Minibinder variants against a DUF6922 domain-containing protein

The target was a DUF6922 domain-containing protein from Eubacteriales.

Target sequence: MDGRYKIPVWLYSLFWDVNPREVDLSRNSTLVIERVLNEGDQKALKWLFRTYTEDEIRQAVLHSRSLSLKTARCWQNYFNLKEEAMRCFGMYSTGPATSYSPEL

Starting binder sequence: SSEERVRFLKRHIAAFERVAAYGEAHPDYGPARRMLLLGAAFAVERMADRTRAAGERLPPEAKKLLRQLIRNLASVGIETPLAKFLN

Predicted complex (target, then binder):
């Protein structure tokens, strides 16, 4: 149960803002899941679904503050979730976006 | 159990139908939808792999549902290796 809680080396590029060697798959599951859902490719997504249960992924979808709008809408429909149950939808409406950056 | 596998597949078929309907209403979400449907297919593959690793085969009702899911995914251009689990 030791090294199996670590990010595979080939995923390190998704974790550019932290030391990926220090990411724990259990303790940091929301970070790992949201990053792969937002920015992962097909290989990363396959790994995600072999690593986490569907319920763990659903919980990350509910609690994430950082899902992109398109990712959030797709997973909302997949899991049949109410918008008000998903934390990330509260994050989109708080910033005054200029006309130049409407949907980053 | 066999009943859990049937329920799992029924949930995924229903989820596919919701996501497909949403994608038709929002065509600009197509790439995100495709990635999500691939993820769902990987979840089904994991379940099927675990069943075989336990020395079991999917029951007939689950094979019927799996065949339906494979056709659904193909209808949106997603090919998967799931057909091998119909044996």
């Amino acid at each position: 149960m030791d090294g199996r809680y670590k990010i595979p080396v080939w995923l390190y590029s998704l974790f550019w803002d932290v030391n990926p060697r220090e990411v724990d798959l259990s303790r940091n599951s929301t970070l790992v899941i949201e990053r792969v859902l937002n920015e992962g490719d097909q290989k990363a997504l396959k790994w995600l679904f072999r690593t986490y249960t569907e319920d763990e992924i659903r919980q990350a979808v509910l609690h994430s503050r950082s899902l992109s709008l398109k990712t959030a809408r797709c997973w909302q429909n997949y899991f049949n979730l109410k918008e008000e149950a998903m934390r990330c939808f509260g994050m989109y409406s708080t910033g005054p976006a200029t006309s130049y950056s409407p949907e980053l | 159990s066999s009943e859990e596998r049937v329920r799992f597949l029924k949930r995924h078929i229903a989820a596919f139908e919701r996501v497909a309907a949403y994608g038709e209403a929002h065509p600009d979400y197509g790439p995100a939808r495709r990635m999500l449907l691939l993820g769902a297919a990987f979840a089904v593959e994991r379940m099927a792999d675990r069943t075989r690793a336990a020395g079991e085969r999917l029951p007939p009702e689950a094979k019927k549902l799996l065949r339906q899911l494979i056709r659904n995914l193909a209808s949106v251009g997603i090919e998967t290796p799931l057909a091998k689990f119909l044996n």

All structures and binding effects described here were computed, not measured.

1. F42L ranked worse than the starting binder, which served as the first template. In the binder's second helix, Phe42 had lain against target Gln42, Leu45, Lys46 and Phe49. The leucine design could not be placed reliably, perhaps because a smaller hydrophobic side chain could not cover the same patch as the ring.

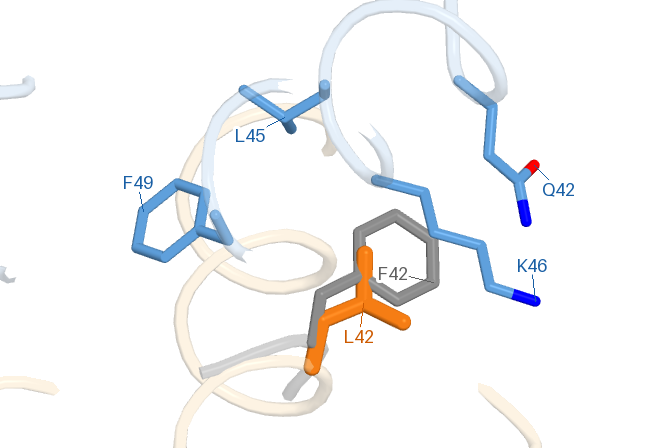
F42L is shown with the old side chain in gray, the new one in orange, and target Gln42, Leu45, Lys46 and Phe49 in blue. Only one of the repeated predictions is pictured each time, with dashes for its possible hydrogen bonds; some don't hold up in repeat predictions, and the text doesn't count them.

2. Together, M35L and E45Y had a strongly negative predicted effect. In the template's second helix, Met35 rested against target Asp41 and Leu45, while Glu45 formed a salt bridge with target Arg50. Leucine shortened the reach of the first side chain and tyrosine removed the charge of the second, but no dependable model showed where either went.

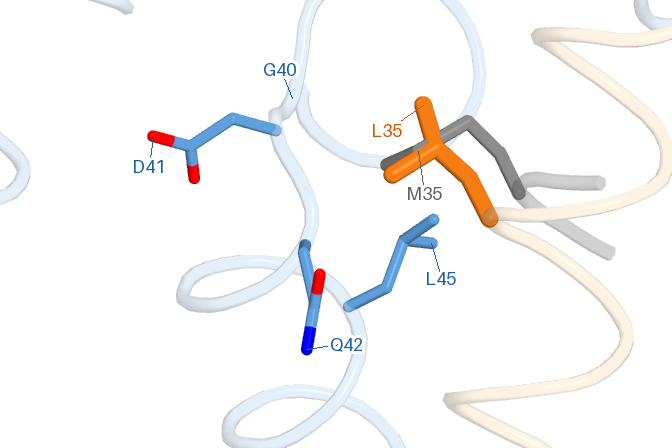
M35L is shown near target Gly40, Asp41, Gln42 and Leu45.

3. The design combining G39Y and F42P ranked far worse. Binder Gly39 had only grazed target Leu45 and Phe49, and the new binding arrangement was uncertain. Tyrosine may have crowded that spot, while proline both removed the Phe42 ring and risked bending the helix. Either edit could have been responsible.

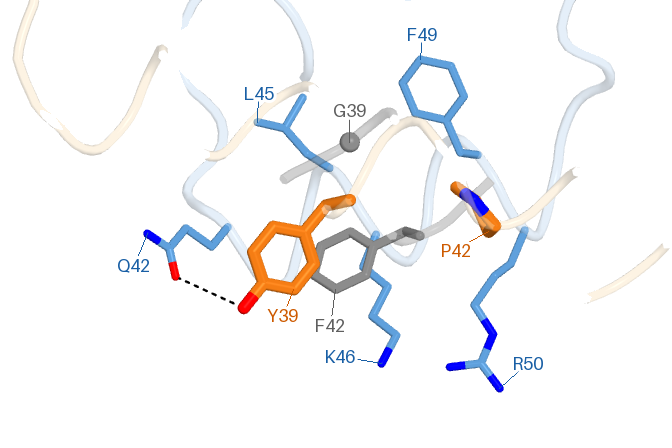
G39Y and F42P are shown with target Gln42, Leu45, Lys46, Phe49 and Arg50.

4. For F42N, the predicted effect was strongly negative. No trustworthy complex emerged, but a small polar amide would be a poor partner for target Leu45 and Phe49. The milder loss with leucine suggested that both size and hydrophobicity mattered here.

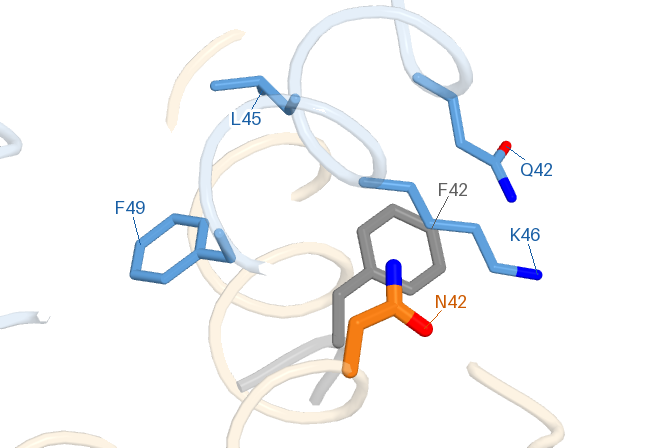
F42N is shown beside target Gln42, Leu45, Lys46 and Phe49.

5. E45Y alone ranked worse. Its placement was unresolved, though a neutral tyrosine could not have kept the salt bridge to target Arg50. The drop was smaller than in design 2, suggesting that M35L had added a cost there.

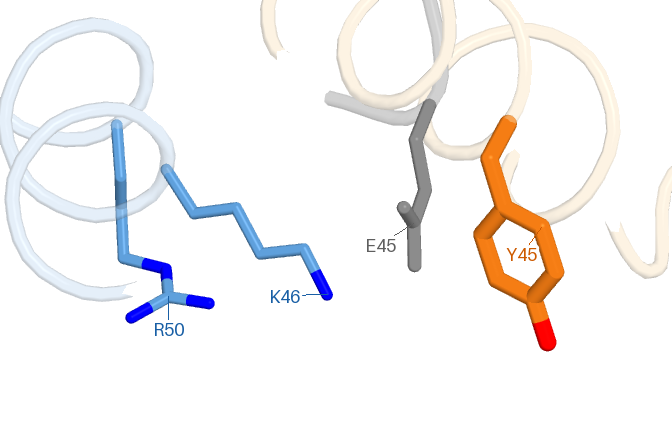
E45Y is shown near target Lys46 and Arg50.

6. With D28Y, the design ranked far worse. Binder Asp28, in the loop between the first two helices, had made only faint contact with target Lys70, and the variant gave no reliable complex. A bulky neutral ring may have disturbed the loop or removed a charge attraction, but the contacts did not explain so large a loss.

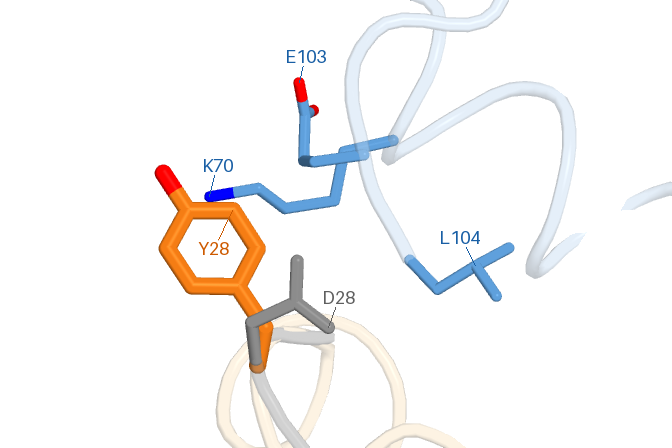
D28Y is shown with target Lys70, Glu103 and Leu104.

7. A40V had a strongly positive predicted effect, and this design became the template. Both alanine and valine touched target Tyr78 from the second helix, so valine's extra methyl groups probably filled the space beside the ring more fully. Elsewhere, binder Ala43 gained contact with target Glu54, while target Tyr78 lost its hydrogen bond with binder His12 and its contact with binder Ala15.

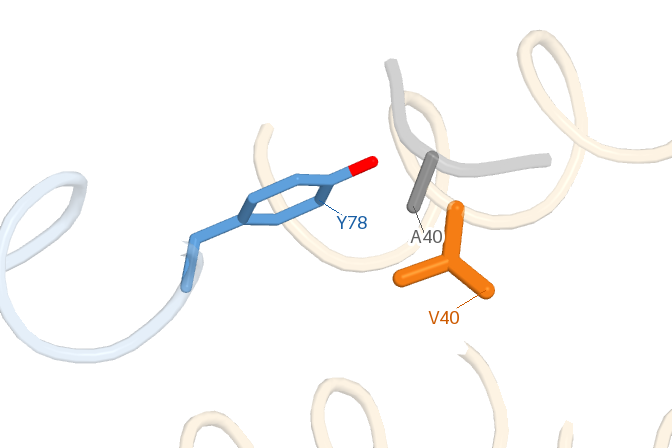
A40V is shown beside target Tyr78.

8. The pair A32S and R46K ranked better, and both edits joined A40V in the template. In the second helix, Ala32 had brushed target Cys74, and serine also brushed target Lys70. Binder Lys46 kept the arginine's hydrogen bonds to the backbone of target Phe49 and Tyr52, and added contact with target Arg50. Lysine may have offered a more compact hydrogen-bond donor, but neither edit was tested alone.

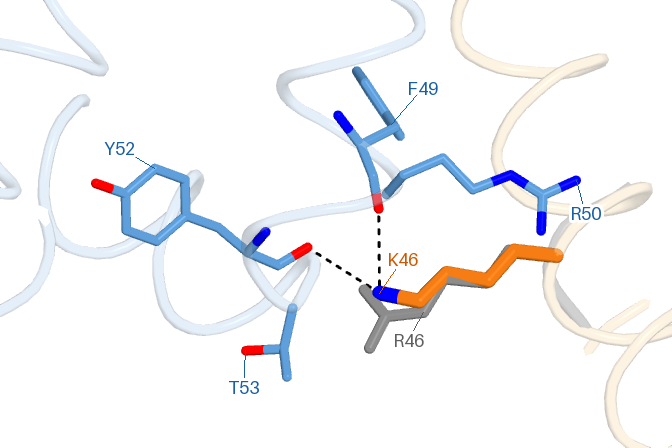
R46K is shown with target Phe49, Arg50, Tyr52 and Thr53.

9. Combining R18H with G39V gave a strongly negative predicted effect. In the first helix, Arg18 had hydrogen-bonded to the backbone of target Asn77 and Tyr78, whereas the shorter histidine merely touched target Asn77 and Asn80. Binder Val39 reached target Leu45, Phe49, Trp75 and Tyr78, yet binder Leu36 lost contact with Tyr78, and binder Phe42 with Leu45. Valine may have wedged the surfaces apart where glycine let them approach, although its effect was not isolated.

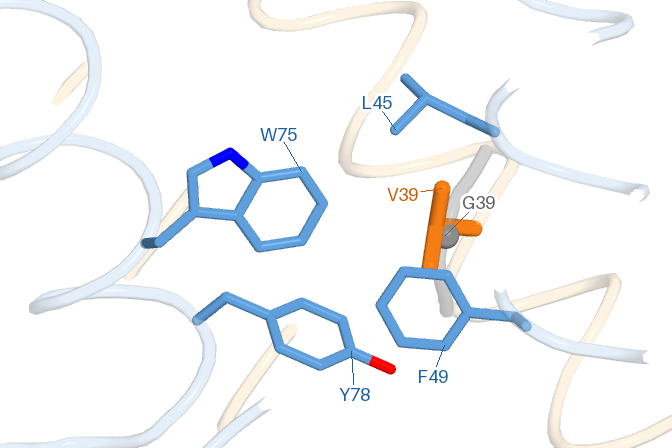
G39V is shown among target Leu45, Phe49, Trp75 and Tyr78.

10. F42N, now made on the updated template, ranked far worse. Asparagine still touched target Lys46 and Phe49, but lost the ring's contacts with target Gln42 and Leu45. This supported the idea that the patch needed a broad hydrophobic side chain to span it.

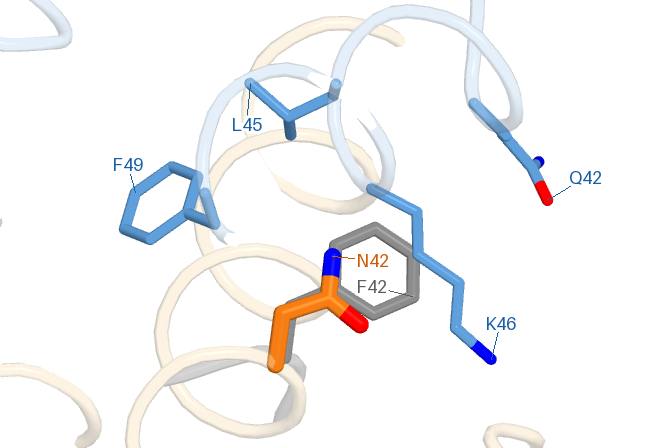
F42N is shown with target Gln42, Leu45, Lys46 and Phe49.

11. The predicted effect of L36A was positive, and the edit was carried into the template. In the second helix, alanine kept leucine's contacts with target Cys74 and Trp75 but gave up Tyr78. Binder Ala15 regained contact with that tyrosine, and binder Arg18 and Val19 settled against target Asn77, while binder Met35 lost contact with target Gln42. Trimming the side chain may have let the first helix sit closer.

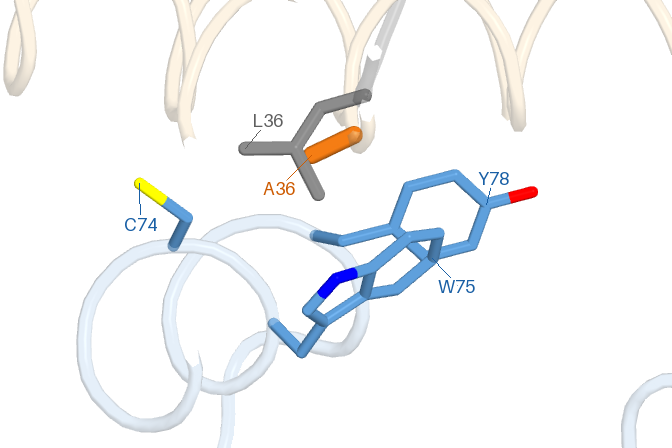
L36A is shown near target Cys74, Trp75 and Tyr78.

12. A design carrying A15E and Y22S ranked far worse. In the first helix, Ala15 had touched target Tyr78, and Tyr22 had lain along target Arg73 and Asn77. The new complex was too uncertain to read. Forcing a charge against the target's ring or losing the binder's own ring were both plausible causes.

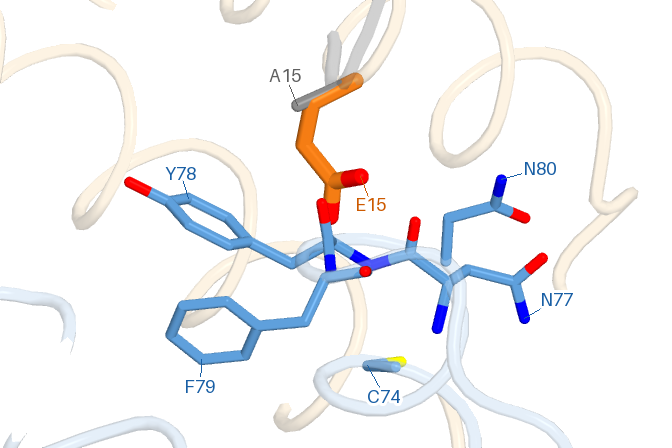
A15E is shown laid onto the earlier design's pose, with target Cys74, Asn77, Tyr78, Phe79 and Asn80.

13. Y22F ranked about the same, so the template kept tyrosine. Phenylalanine preserved the contacts with target Arg73 and Asn77 and added one with target Cys74. The hydroxyl therefore appeared dispensable when the ring remained.

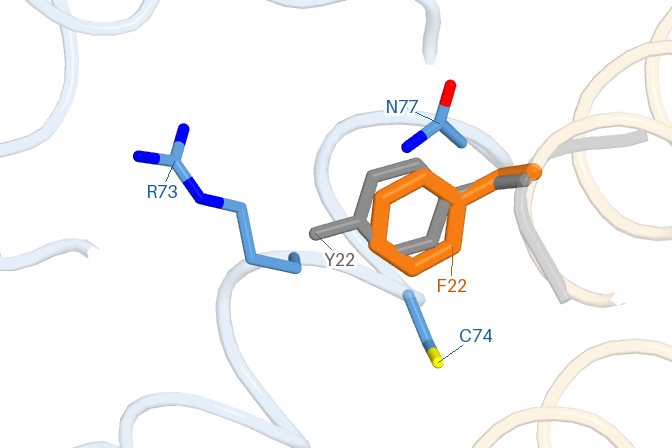
Y22F is shown beside target Arg73, Cys74 and Asn77.

14. For R50E with P59S, the predicted effect was neutral, and neither edit was kept. Binder Arg50 lay in the second helix and Pro59 in a loop. Neither position had lasting contact with the target before or after, which probably explained why even a charge reversal was tolerated.

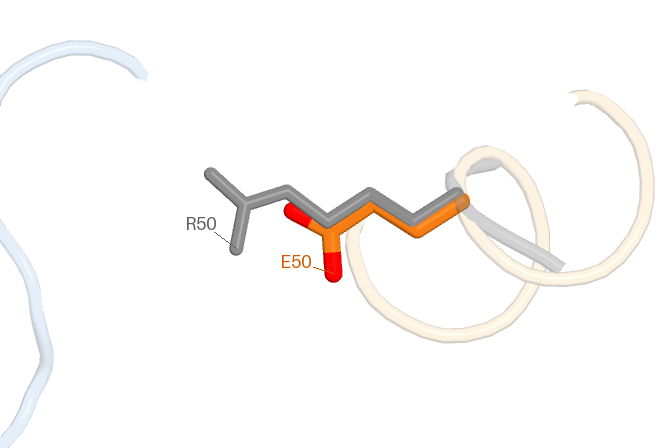
R50E is shown with no target residue close enough to be drawn.

15. S32R left the ranking essentially unchanged and was not adopted. Serine had rested against target Lys70 and Cys74. Arginine kept the Lys70 contact and hydrogen-bonded to the backbone of target Leu37 and Asn38, while binder Met35 regained target Gln42. The cost of ordering a long side chain and stripping water from it may have offset the new bonds.

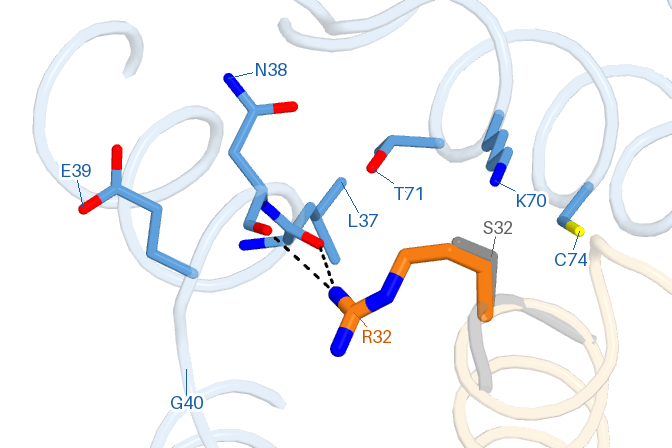
S32R is shown with target residues including Leu37, Asn38, Lys70 and Cys74.

16. R18E and R33K together ranked about level with the template, which stayed unchanged. Binder Glu18 touched target Asn77 but lost the arginine's backbone hydrogen bonds and its contact with target Asn80. At binder position 33, arginine and lysine both only skimmed target Cys74. The lost bonds seemed to matter little, unless R33K compensated for them.

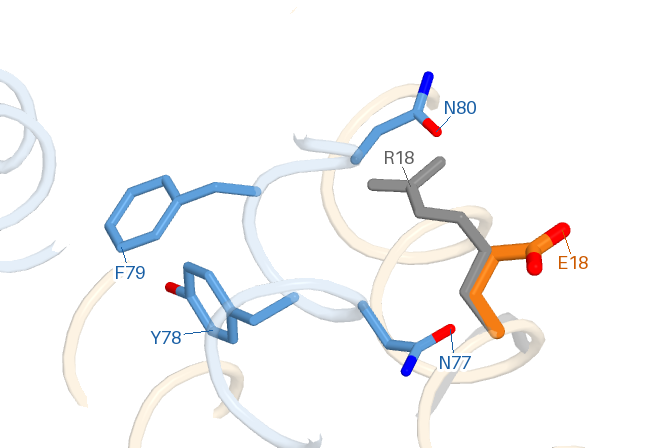
R18E is shown near target Asn77, Tyr78, Phe79 and Asn80.

17. R18Q had a neutral predicted effect and was not kept. Glutamine retained the hydrogen bond to the backbone of target Asn77 and the contacts with Asn77 and Asn80. It lost the bond to target Tyr78, which gained one from the backbone of binder Gly39. This tolerance at position 18 made G39V the likelier cause of the loss in design 9.

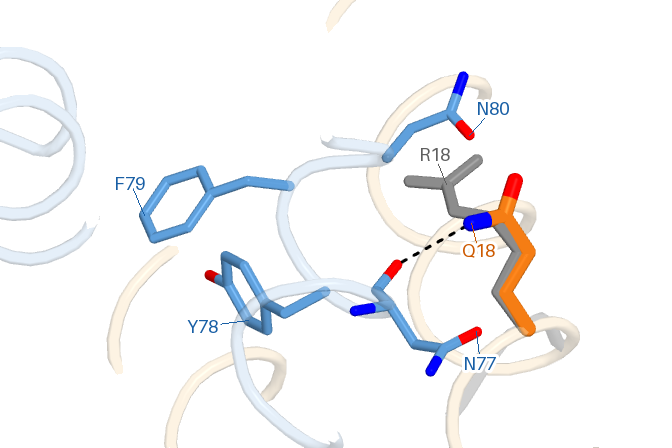
R18Q is shown with target Asn77, Tyr78, Phe79 and Asn80.

The best overall was design 11, which carried A32S, L36A, A40V and R46K. It ranked far better than the starting binder, and its interface was modelled with confidence.

Final binder sequence: SSEERVRFLKRHIAAFERVAAYGEAHPDYGPSRRMALLGVAFAVEKMADRTRAAGERLPPEAKKLLRQLIRNLASVGIETPLAKFLN

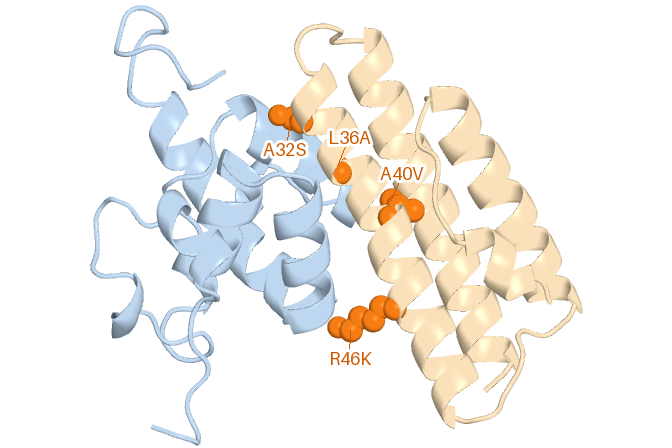
The final complex is shown with the target in pale blue, the binder in pale orange, and side chains that differ from the start as orange spheres.

The predictions favored a binder whose second helix matched the target's hydrophobic surface closely in size. That meant phenylalanine at position 42 across target Leu45 and Phe49, valine rather than alanine at 40 against target Tyr78, and alanine rather than leucine at 36 beside target Cys74 and Trp75. They also favored keeping binder Gly39 and Met35, although that evidence came from paired edits.

Around this core, the favored design had binder Glu45 and Asp49 paired with target Arg50, and Glu45 also with target Lys46. Binder Lys46 donated hydrogen bonds to the target backbone. In the first helix, a small residue at 15 and an aromatic ring at 22 looked the safest choices, while position 18 accepted varied polar side chains, as did 32 in the second helix. The predictions argued against shrinking binder Phe42, replacing binder Asp28 or Glu45 with tyrosine and, probably, adding bulk at position 39.